# Fitting a minibinder to the surface of EF_1150

On the UPF0398 protein EF_1150 from Enterococcus faecalis, several loops and neighboring helices form a surface of aromatic rings interspersed with charged side chains. A 93-residue minibinder covers it with two helices and the loop that follows them. Nothing here comes from experiment: the structures and the effects on binding are all computed.

Target sequence: MEMIKTLYVTGYRSFELGIFQGKDPKITVIKNVLKKELASYIETGVEWILISGNLGVELWTAEVVGELKTEYPEVQLGLLYPFKDFGNNWNEQNRELLTKAESLADYINSVSHQPYQSPAQLKMHTKFLLEHSGGSLLIYDKEYPGKTEYFLKDAQHFSEREPYDIRLITMDDLQNSVID

Starting binder sequence: GLKGQELELISNIDQIRAAKKKTKSKKAKKELKKQKKKVQKIRKKVIDALEDKYQLIIPVPEEELREITAKLAPMVKKVSKEAKALVKEVAKQ

Modelled complex:
């Protein structure tokens, strides 16, 4: 039994889910599942929730953590970018989502303190996240492959050598959450 | 555009998965699995283009994005038509 103190949360980017508007009802479904799952993690000892700032699940997680602080005022949000200028080239609407996440974060930094230079910075970012968290919660389904597969593979490889919890929330899980 | 292309491909995958759950035929399940792979191959290209548009790390010229979108459009249309036809055929069995 491992007590997880720090949880990394990632998953689909909004565009991978076909979500292009802030009013999309799928967002509410995903946020409700995130709220339920994160509340459970906090009650079992999680103190920090980390995200990388990707559109979709991660930025929605920032909003959910902000809401959860009403009930769990000690939970903290860490926003840990892969490189210094992450998000600088995004359009205005997406920059506003990132700015909102920054306003909710208790800690903001980047693993690489350089502007983007190469994919190596992304690999080092993943390594850092795995080494500095006890587990990960992923909104991801292998039946709908996407960008999160890269992190999942690295996390699974890491877990072969180190105690590391990996929890997947699939599309069927999201669908079943609406029924109940 | 890219938004419509992604929505269409997600719908194709949804329909294939639903058909796979309903059919008892191993042959139909195998054909549905093959078709899903074809859909996903094209979807990966659409997702990469969407990432270039919405979560841009390095600026990509808009004309390059337009060219990619135009090249993908007929591929999406063809694979979607094939997916819908297969799902309909399986549902009749």
């Amino acid at each position: 039994m491992e007590m997880i103190k720090t949880l990394y949360v990632t998953g689909y980017r909004s565009f991978e889910l076909g979500i292009f508007q802030g009013k999309d009802p799928k967002i509410t479904v995903i946020k409700n599942v995130l709220k339920k799952e994160l509340a459970s993690y906090i009650e079992t000892g999680v103190e920090w929730i980390l995200i990388s700032g990707n559109l979709g699940v991660e930025l929605w997680t920032a909003e959910v953590v902000g809401e959860l602080k009403t009930e769990y005022p000690e939970v903290q949000l860490g926003l840990l970018y892969p490189f210094k200028d992450f998000g600088n080239n995004w359009n205005e609407q997406n920059r506003e989502l990132l700015t909102k996440a920054e306003s909710l974060a208790d800690y903001i930094n980047s693993v690489s303190h350089q502007p983007y230079q190469s994919p190596a910075q992304l690999k080092m970012h993943t390594k850092f996240l795995l080494e500095h968290s006890g587990g990960s919660l992923l909104i991801y389904d292998k039946e709908y492959p996407g960008k999160t597969e890269y992190f999942l593979k690295d996390a699974q490889h890491f877990s072969e050598r180190e105690p590391y919890d990996i929890r997947l929330i699939t599309m069927d899980d999201l669908q079943n959450s609406v029924i109940d | 555009g890219l938004k419509g292309q992604e929505l269409e491909l997600i719908s194709n995958i949804d329909q294939i998965r639903a058909a796979k759950k309903k059919t008892k035929s191993k042959k139909a399940k195998k054909e549905l699995k093959k078709q899903k792979k074809k859909v996903q191959k094209i979807r990966k290209k659409v997702i990469d283009a969407l990432e270039d548009k919405y979560q841009l790390i390095i600026p990509v010229p808009e004309e390059e994005l337009r060219e990619i979108t135009a090249k993908l459009a007929p591929m999406v249309k063809k694979v979607s038509k094939e997916a819908k036809a297969l799902v309909k055929e399986v549902a009749k069995q």

The binder's first helix runs from the target's Phe20 to its Tyr144. The second returns past the target's Pro145, Lys147 and Phe15, and the binder loop lies against the target's Asn89, Trp90 and Tyr116. Each mutant is made from the best design so far, called the parent, and compared with it.

## The Phe20 patch and the binder loop

K3E+E6F changes the beginning of the first helix, where Lys3 rests on the target's Phe20 and Glu6 only grazes the surface. Predicted affinity is about the same, so the parent stays. Glu3 still meets Phe20, and Phe6 settles against the target's Glu16 and Gly18. Losses farther along the helix, including Ile10's contact with target Leu17, may offset the added packing.

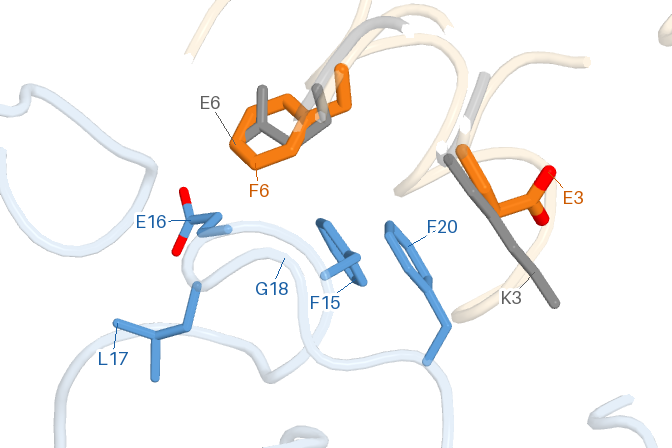
K3E+E6F, with old side chains in gray, new ones in orange, and target residues including Glu16, Gly18 and Phe20 in blue. Throughout, dashed lines are the polar contacts of just the one model drawn; the text follows the consensus of the predictions, so the two can differ.

Q55L replaces a loop glutamine that lies against the target's Trp90 and hydrogen-bonds to its Asn54 and the backbone of its Leu55. The mutant ranks level with the parent and is set aside. The new leucine touches the target's Phe15, Leu55 and Trp90, suggesting that nonpolar packing can substitute for the glutamine's hydrogen bonds.

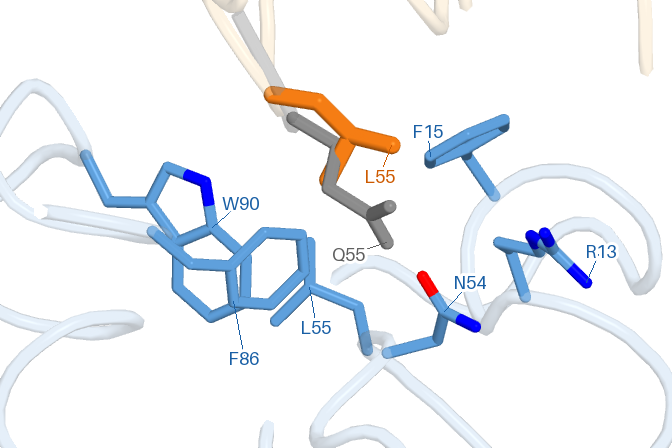
Q55L among the target's Phe15, Asn54, Leu55 and Trp90.

Q55W+I57L alters the same glutamine along with Ile57, which contacts the target's Phe83 and Tyr116 and makes a backbone hydrogen bond to its Asn89. The pair is predicted to weaken binding slightly. Trp55 lies against Asn89, away from the glutamine's partners, while Leu57 keeps the aromatic contacts without the hydrogen bond. Tryptophan may be too large for the original site, though either mutation could be responsible.

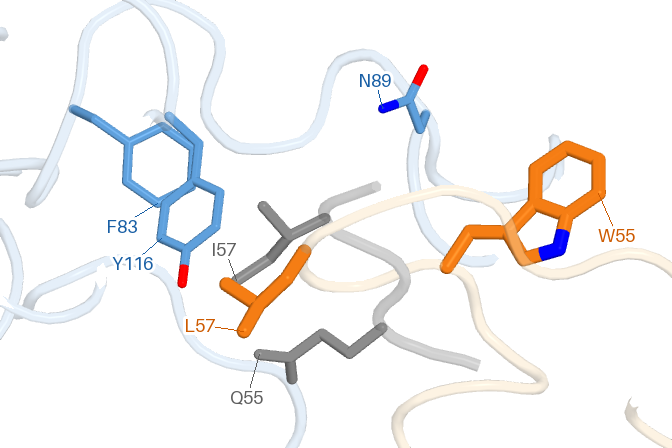
Q55W+I57L near the target's Phe83, Asn89 and Tyr116, with the old binder overlaid on the new pose.

In K3V+L50W, both original residues touch the target's Phe20, and Leu50 also meets its Phe15. This mutant ranks far lower. The replacements keep those partners, but the first helix loses packing against the target's Leu17, Glu143 and Tyr144. A bulky tryptophan might shift how the helices sit, but its effect cannot be separated from the valine's.

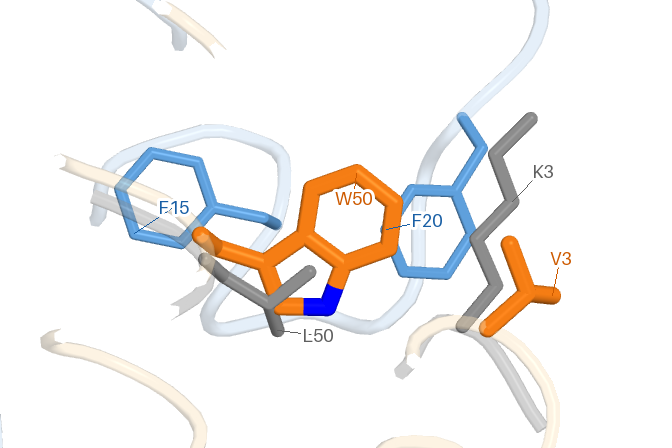
K3V+L50W beside the target's Phe15 and Phe20.

## Between Tyr144 and Phe15

I10T swaps a first-helix isoleucine, which leans on the target's Leu17, for a smaller, more polar residue. Predicted affinity is higher, and this mutant becomes the parent. Thr10 contacts the target's Tyr144, binder Arg17 gains a hydrogen bond to that tyrosine, and binder Lys44 reaches target Pro145. The smaller side chain plausibly lets both helices settle better around this target loop.

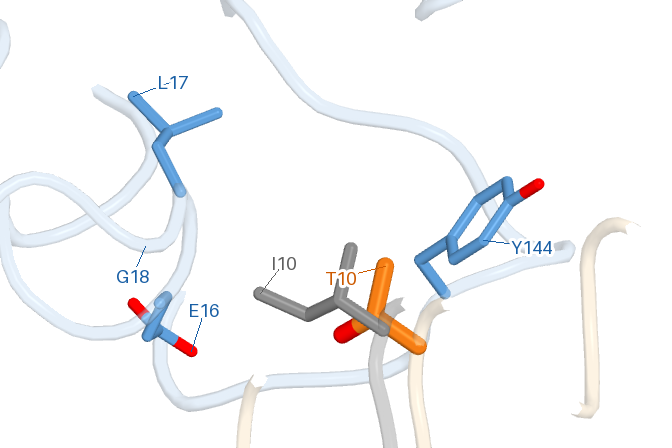
I10T with the target's Glu16, Leu17, Gly18 and Tyr144.

E51F replaces a second-helix glutamate that forms a salt bridge with the target's Lys147. The ranking hardly moves, and the glutamate is retained. Phe51 spreads across the target's Arg13, Phe15 and Lys147, so added packing may roughly repay the missing charge pair.

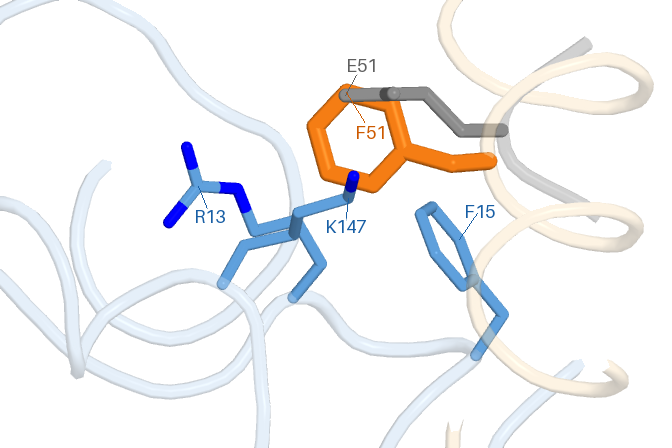
E51F next to the target's Arg13, Phe15 and Lys147.

R43F changes a binder arginine that hydrogen-bonds to the target backbone at Glu16 and Pro145. The mutation is predicted to weaken binding. Phe43 rests on Pro145 but has no hydrogen-bond donor in its side chain. The likely cost is the polar link that arginine makes between separate stretches of the target.

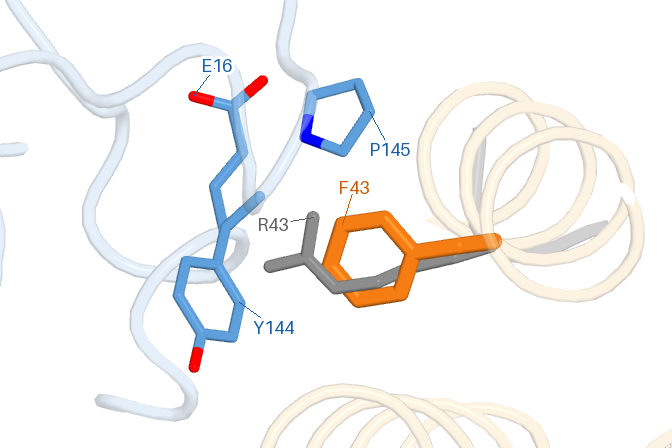
R43F with the target's Glu16, Tyr144 and Pro145.

Q55V returns to the loop glutamine, which in this parent's model lies against the target's Asn89. Predicted affinity is far lower. Yet Val55 touches the target's Phe15, Leu55 and Trp90 and makes a backbone hydrogen bond with its Asn91. Farther away, binder Lys44 loses target Pro145 and Glu149, and binder Ile47 loses target Lys147. Valine branches right beside the backbone, which may favor a loop shape that disturbs the second helix.

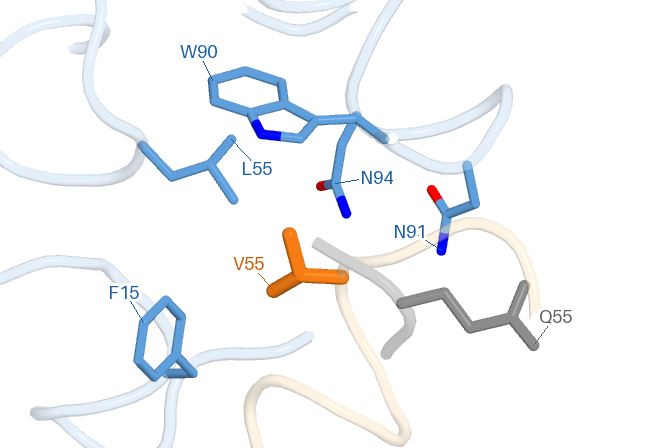
Q55V near the target's Phe15, Leu55, Trp90 and Asn91, with the old binder overlaid on the new pose.

I13V trims one carbon from a binder isoleucine that sits against the target's Tyr144. The mutant ranks far lower than the parent. Val13 still touches the ring, while binder Lys44 and Ile47 lose the same partners as in Q55V. Isoleucine's extra reach may help position the helices, but the contacts do not explain so large an effect.

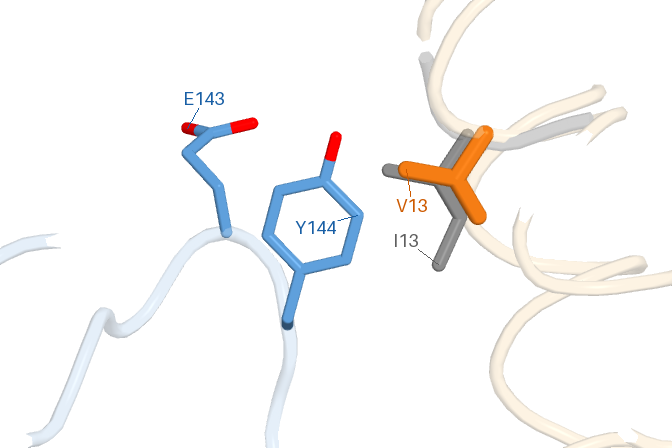
I13V beside the target's Glu143 and Tyr144.

## The helices over Glu16 and Pro145

K3E+E6F now goes into the parent carrying Thr10, where Lys3 again touches the target's Phe20 and Glu6 only brushes the surface. The pair is predicted to strengthen binding and is carried forward. Glu3 stays on Phe20, and Phe6 covers the target's Glu16, Gly18 and Phe20. Binder Arg43 gives up its bond to Glu16 and gains contact with target Tyr144.

The new ring is a plausible contributor, although neither mutation is tested alone. Since the same pair is neutral in the starting design, its benefit appears to depend on Thr10.

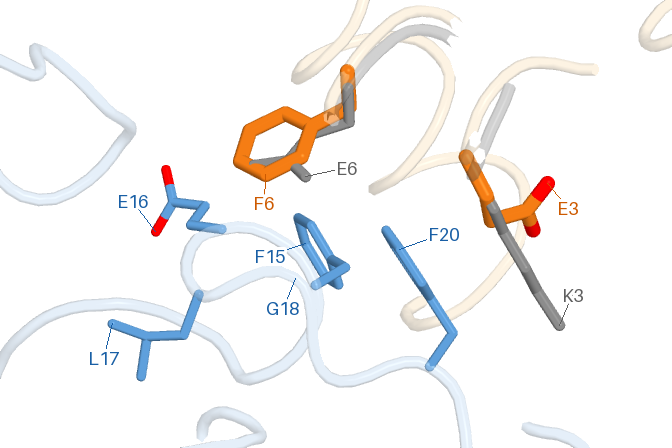
K3E+E6F with the target's Phe15, Glu16, Gly18 and Phe20.

K44M removes the charge from a binder lysine that contacts the target's Pro145 and pairs with its Glu149. Predicted affinity is essentially unchanged, and the parent stands. Methionine lies along the target's Pro145 and Gly146, suggesting that a long, flexible side chain serves here even without a salt bridge.

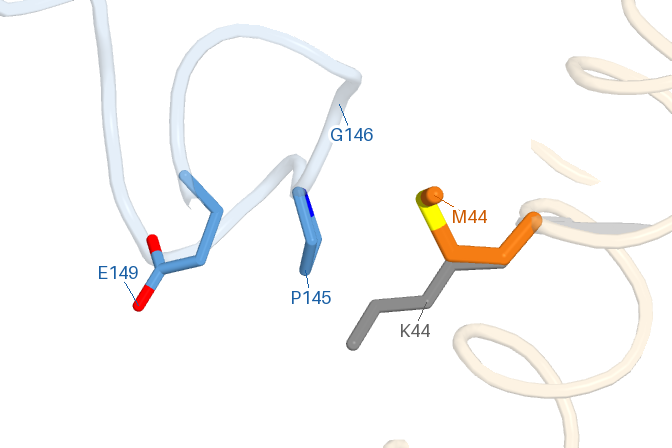
K44M alongside the target's Pro145, Gly146 and Glu149.

I47F enlarges a second-helix residue that touches the target's Glu16 and Lys147. The result ranks far lower. Phe47 keeps both partners and adds the target's Arg13 and Phe15, but binder Phe6 leaves target Gly18, binder Arg17 loses its salt bridge to target Asp172, and binder Lys44 approaches the like-charged Lys147. A ring in this central spot probably displaces the surrounding interface.

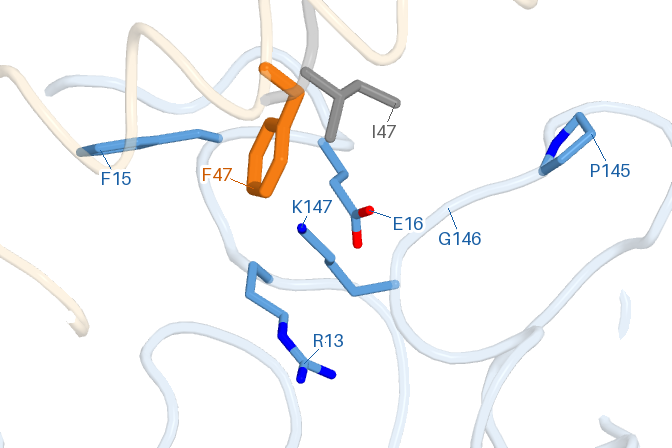
I47F among the target's Arg13, Phe15, Glu16 and Lys147.

## Around Trp90 and Glu143

L56P puts proline into the binder loop, replacing a leucine that touches the target's Asn89. It ranks slightly higher and becomes the parent. Pro56 keeps Asn89 and also meets the target's Trp90. The small gain could come from that contact, or from proline restricting the loop to a suitable shape.

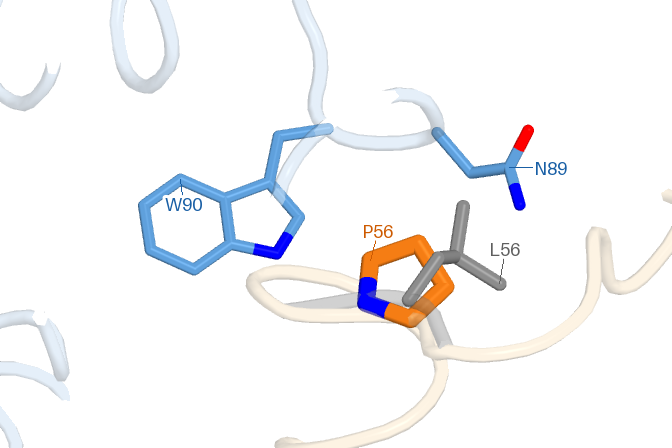
L56P beside the target's Asn89 and Trp90.

Q40K+K44M changes two binder residues that rest on the target's Pro145. Gln40 also hydrogen-bonds to the backbone of target Glu143, and Lys44 pairs with target Glu149. Predicted affinity holds steady, and neither mutation is kept. Lys40 forms a salt bridge with Glu143 and Met44 covers target Pro145 and Gly146, but binder Arg17 loses target Asp172. The gains and losses may cancel.

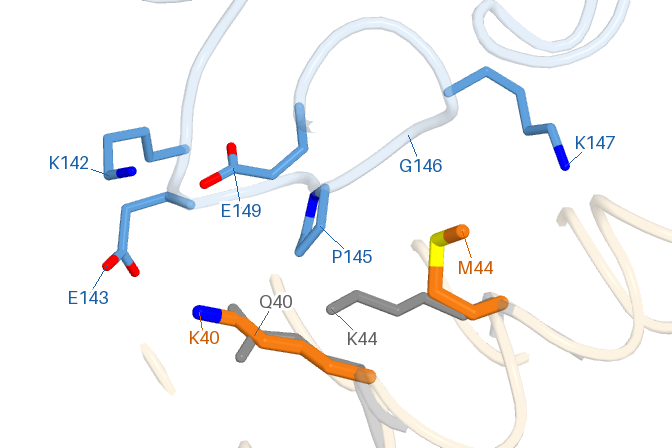
Q40K+K44M along the target's Glu143, Pro145, Gly146 and Glu149.

Q40K+Q55E combines the same Gln40 mutation with a change at binder Gln55, which here contacts the target's Asn54, Leu55 and Trp90. The mutant ranks alongside the parent, which stays. Glu55 forms a salt bridge with target Arg13 and keeps the hydrogen bond to target Leu55, while Lys40 touches only Pro145. The new charge pair may balance lost bonds, including those to the target's Asn54 and Asp172.

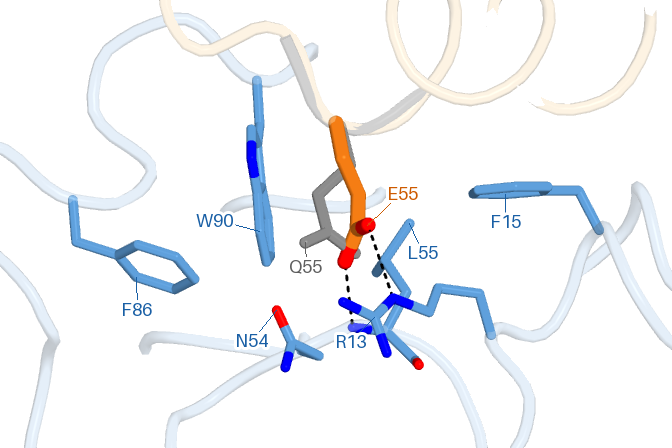
Q55E among the target's Arg13, Phe15, Asn54, Leu55 and Trp90.

I57A shortens the loop isoleucine that lies against the target's Phe83 and Tyr116. There is little change in predicted affinity, and isoleucine is retained. Alanine loses Phe83 but preserves the Tyr116 contact and the backbone hydrogen bond to target Asn89, so side-chain bulk seems dispensable here.

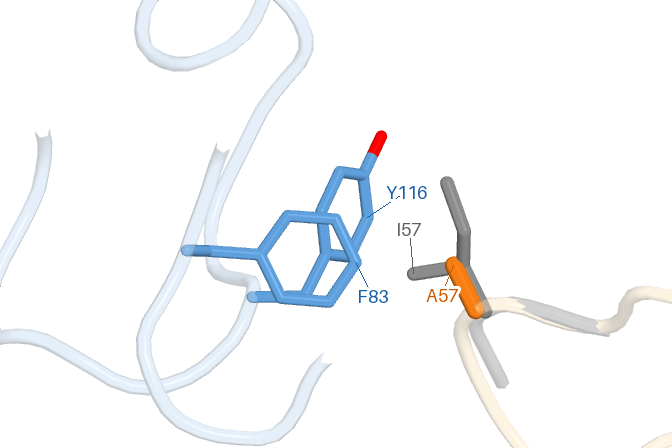
I57A next to the target's Phe83 and Tyr116.

## The flanks at Phe20 and Tyr144

D14I+Y54S alters both helices. Asp14 hydrogen-bonds to the target's Tyr144, while Tyr54 nestles against its Phe15 and Phe20. Together the mutations are predicted to weaken binding slightly. Ile14 touches Tyr144 without the hydrogen bond, and binder Thr10 loses that ring. Ser54 keeps Phe15 and a backbone bond to target Asn94 but no longer reaches Phe20. Either site could account for the small decline.

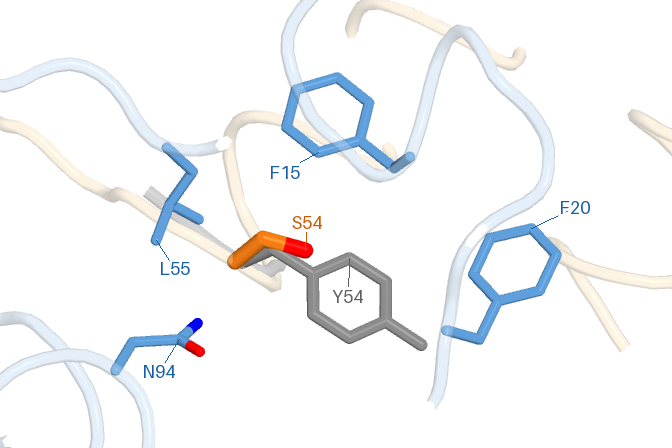
Y54S with the target's Phe15, Phe20, Leu55 and Asn94.

E3L makes the binder residue lying on the target's Phe20 nonpolar. The mutant ranks about the same and is not carried forward. Leu3 touches Phe20, while binder Leu7 and Leu50 lose contact with it. The mutation may simply redistribute packing around the ring, and a negative charge at position 3 appears unnecessary.

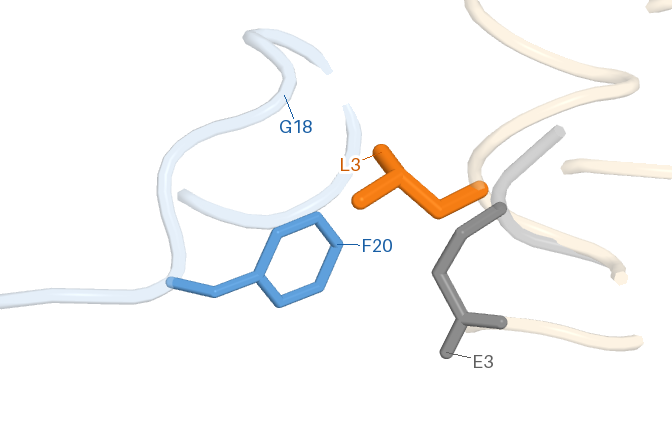
E3L near the target's Gly18 and Phe20.

R17F replaces a binder arginine that forms salt bridges with the target's Glu143 and Asp172 and hydrogen-bonds to its Tyr144. Predicted affinity is about level, leaving the parent in place. Phe17 makes no lasting contact with the target. The contacts alone do not explain this tolerance, though salt bridges near the surface often contribute little because water competes for the charges.

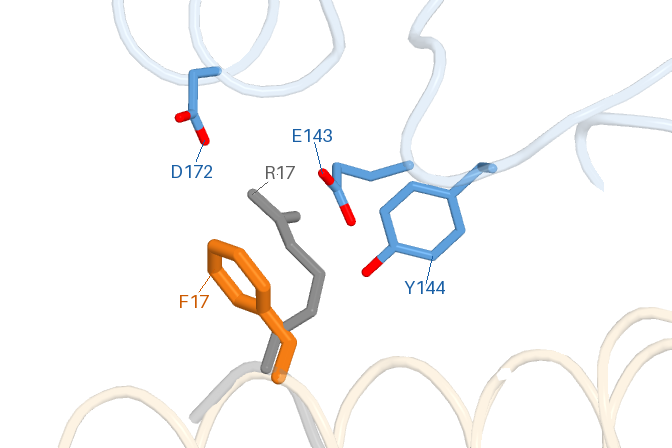
R17F with the target's Glu143, Tyr144 and Asp172.

## The interface as a whole

The best design carries K3E+E6F+I10T+L56P. It ranks far higher than the starting binder, and its interface is predicted with confidence.

Final binder sequence: GLEGQFLELTSNIDQIRAAKKKTKSKKAKKELKKQKKKVQKIRKKVIDALEDKYQPIIPVPEEELREITAKLAPMVKKVSKEAKALVKEVAKQ

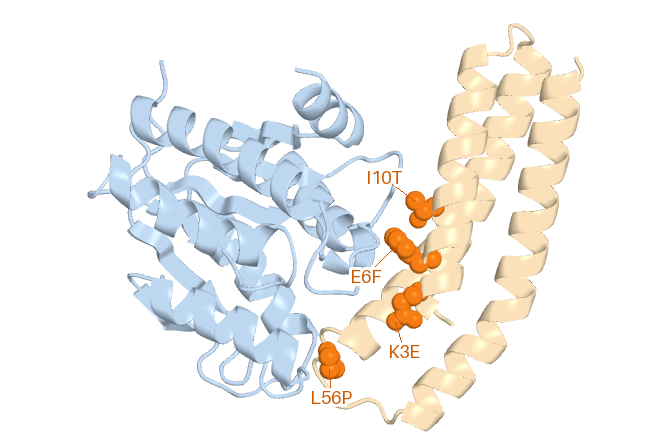
The final complex, with the target in pale blue, the binder in pale orange and the side chains of K3E+E6F+I10T+L56P as orange spheres.

The predictions favor closely fitted side chains where the helices cross the target. Against the target's Tyr144, that means a small threonine at binder position 10 and a full-length isoleucine at 13. On the second helix, they favor arginine at 43 to hydrogen-bond to the target backbone and isoleucine at 47 against the target's Glu16 and Lys147. Around the target's Phe15 and Phe20, the preferred binder keeps Leu50 and Tyr54 and, with Thr10 present, adds Phe6 together with glutamate or leucine at 3.

In the binder loop, proline at 56 is modestly favored beside the target's Trp90. Position 55 accepts glutamine, leucine or, in the combination tested, glutamate, all medium-sized and unbranched next to the backbone. Binder positions 17, 40, 44, 51 and 57 tolerate the replacements tried, even when a salt bridge disappears.

The predictions argue against valine at binder position 13 or 55 and phenylalanine at 43 or 47. Tryptophan at 50 or 55 is also suspect, though each appears only alongside another mutation. Overall, they favor side chains that fit their own site while leaving both helices seated on the target.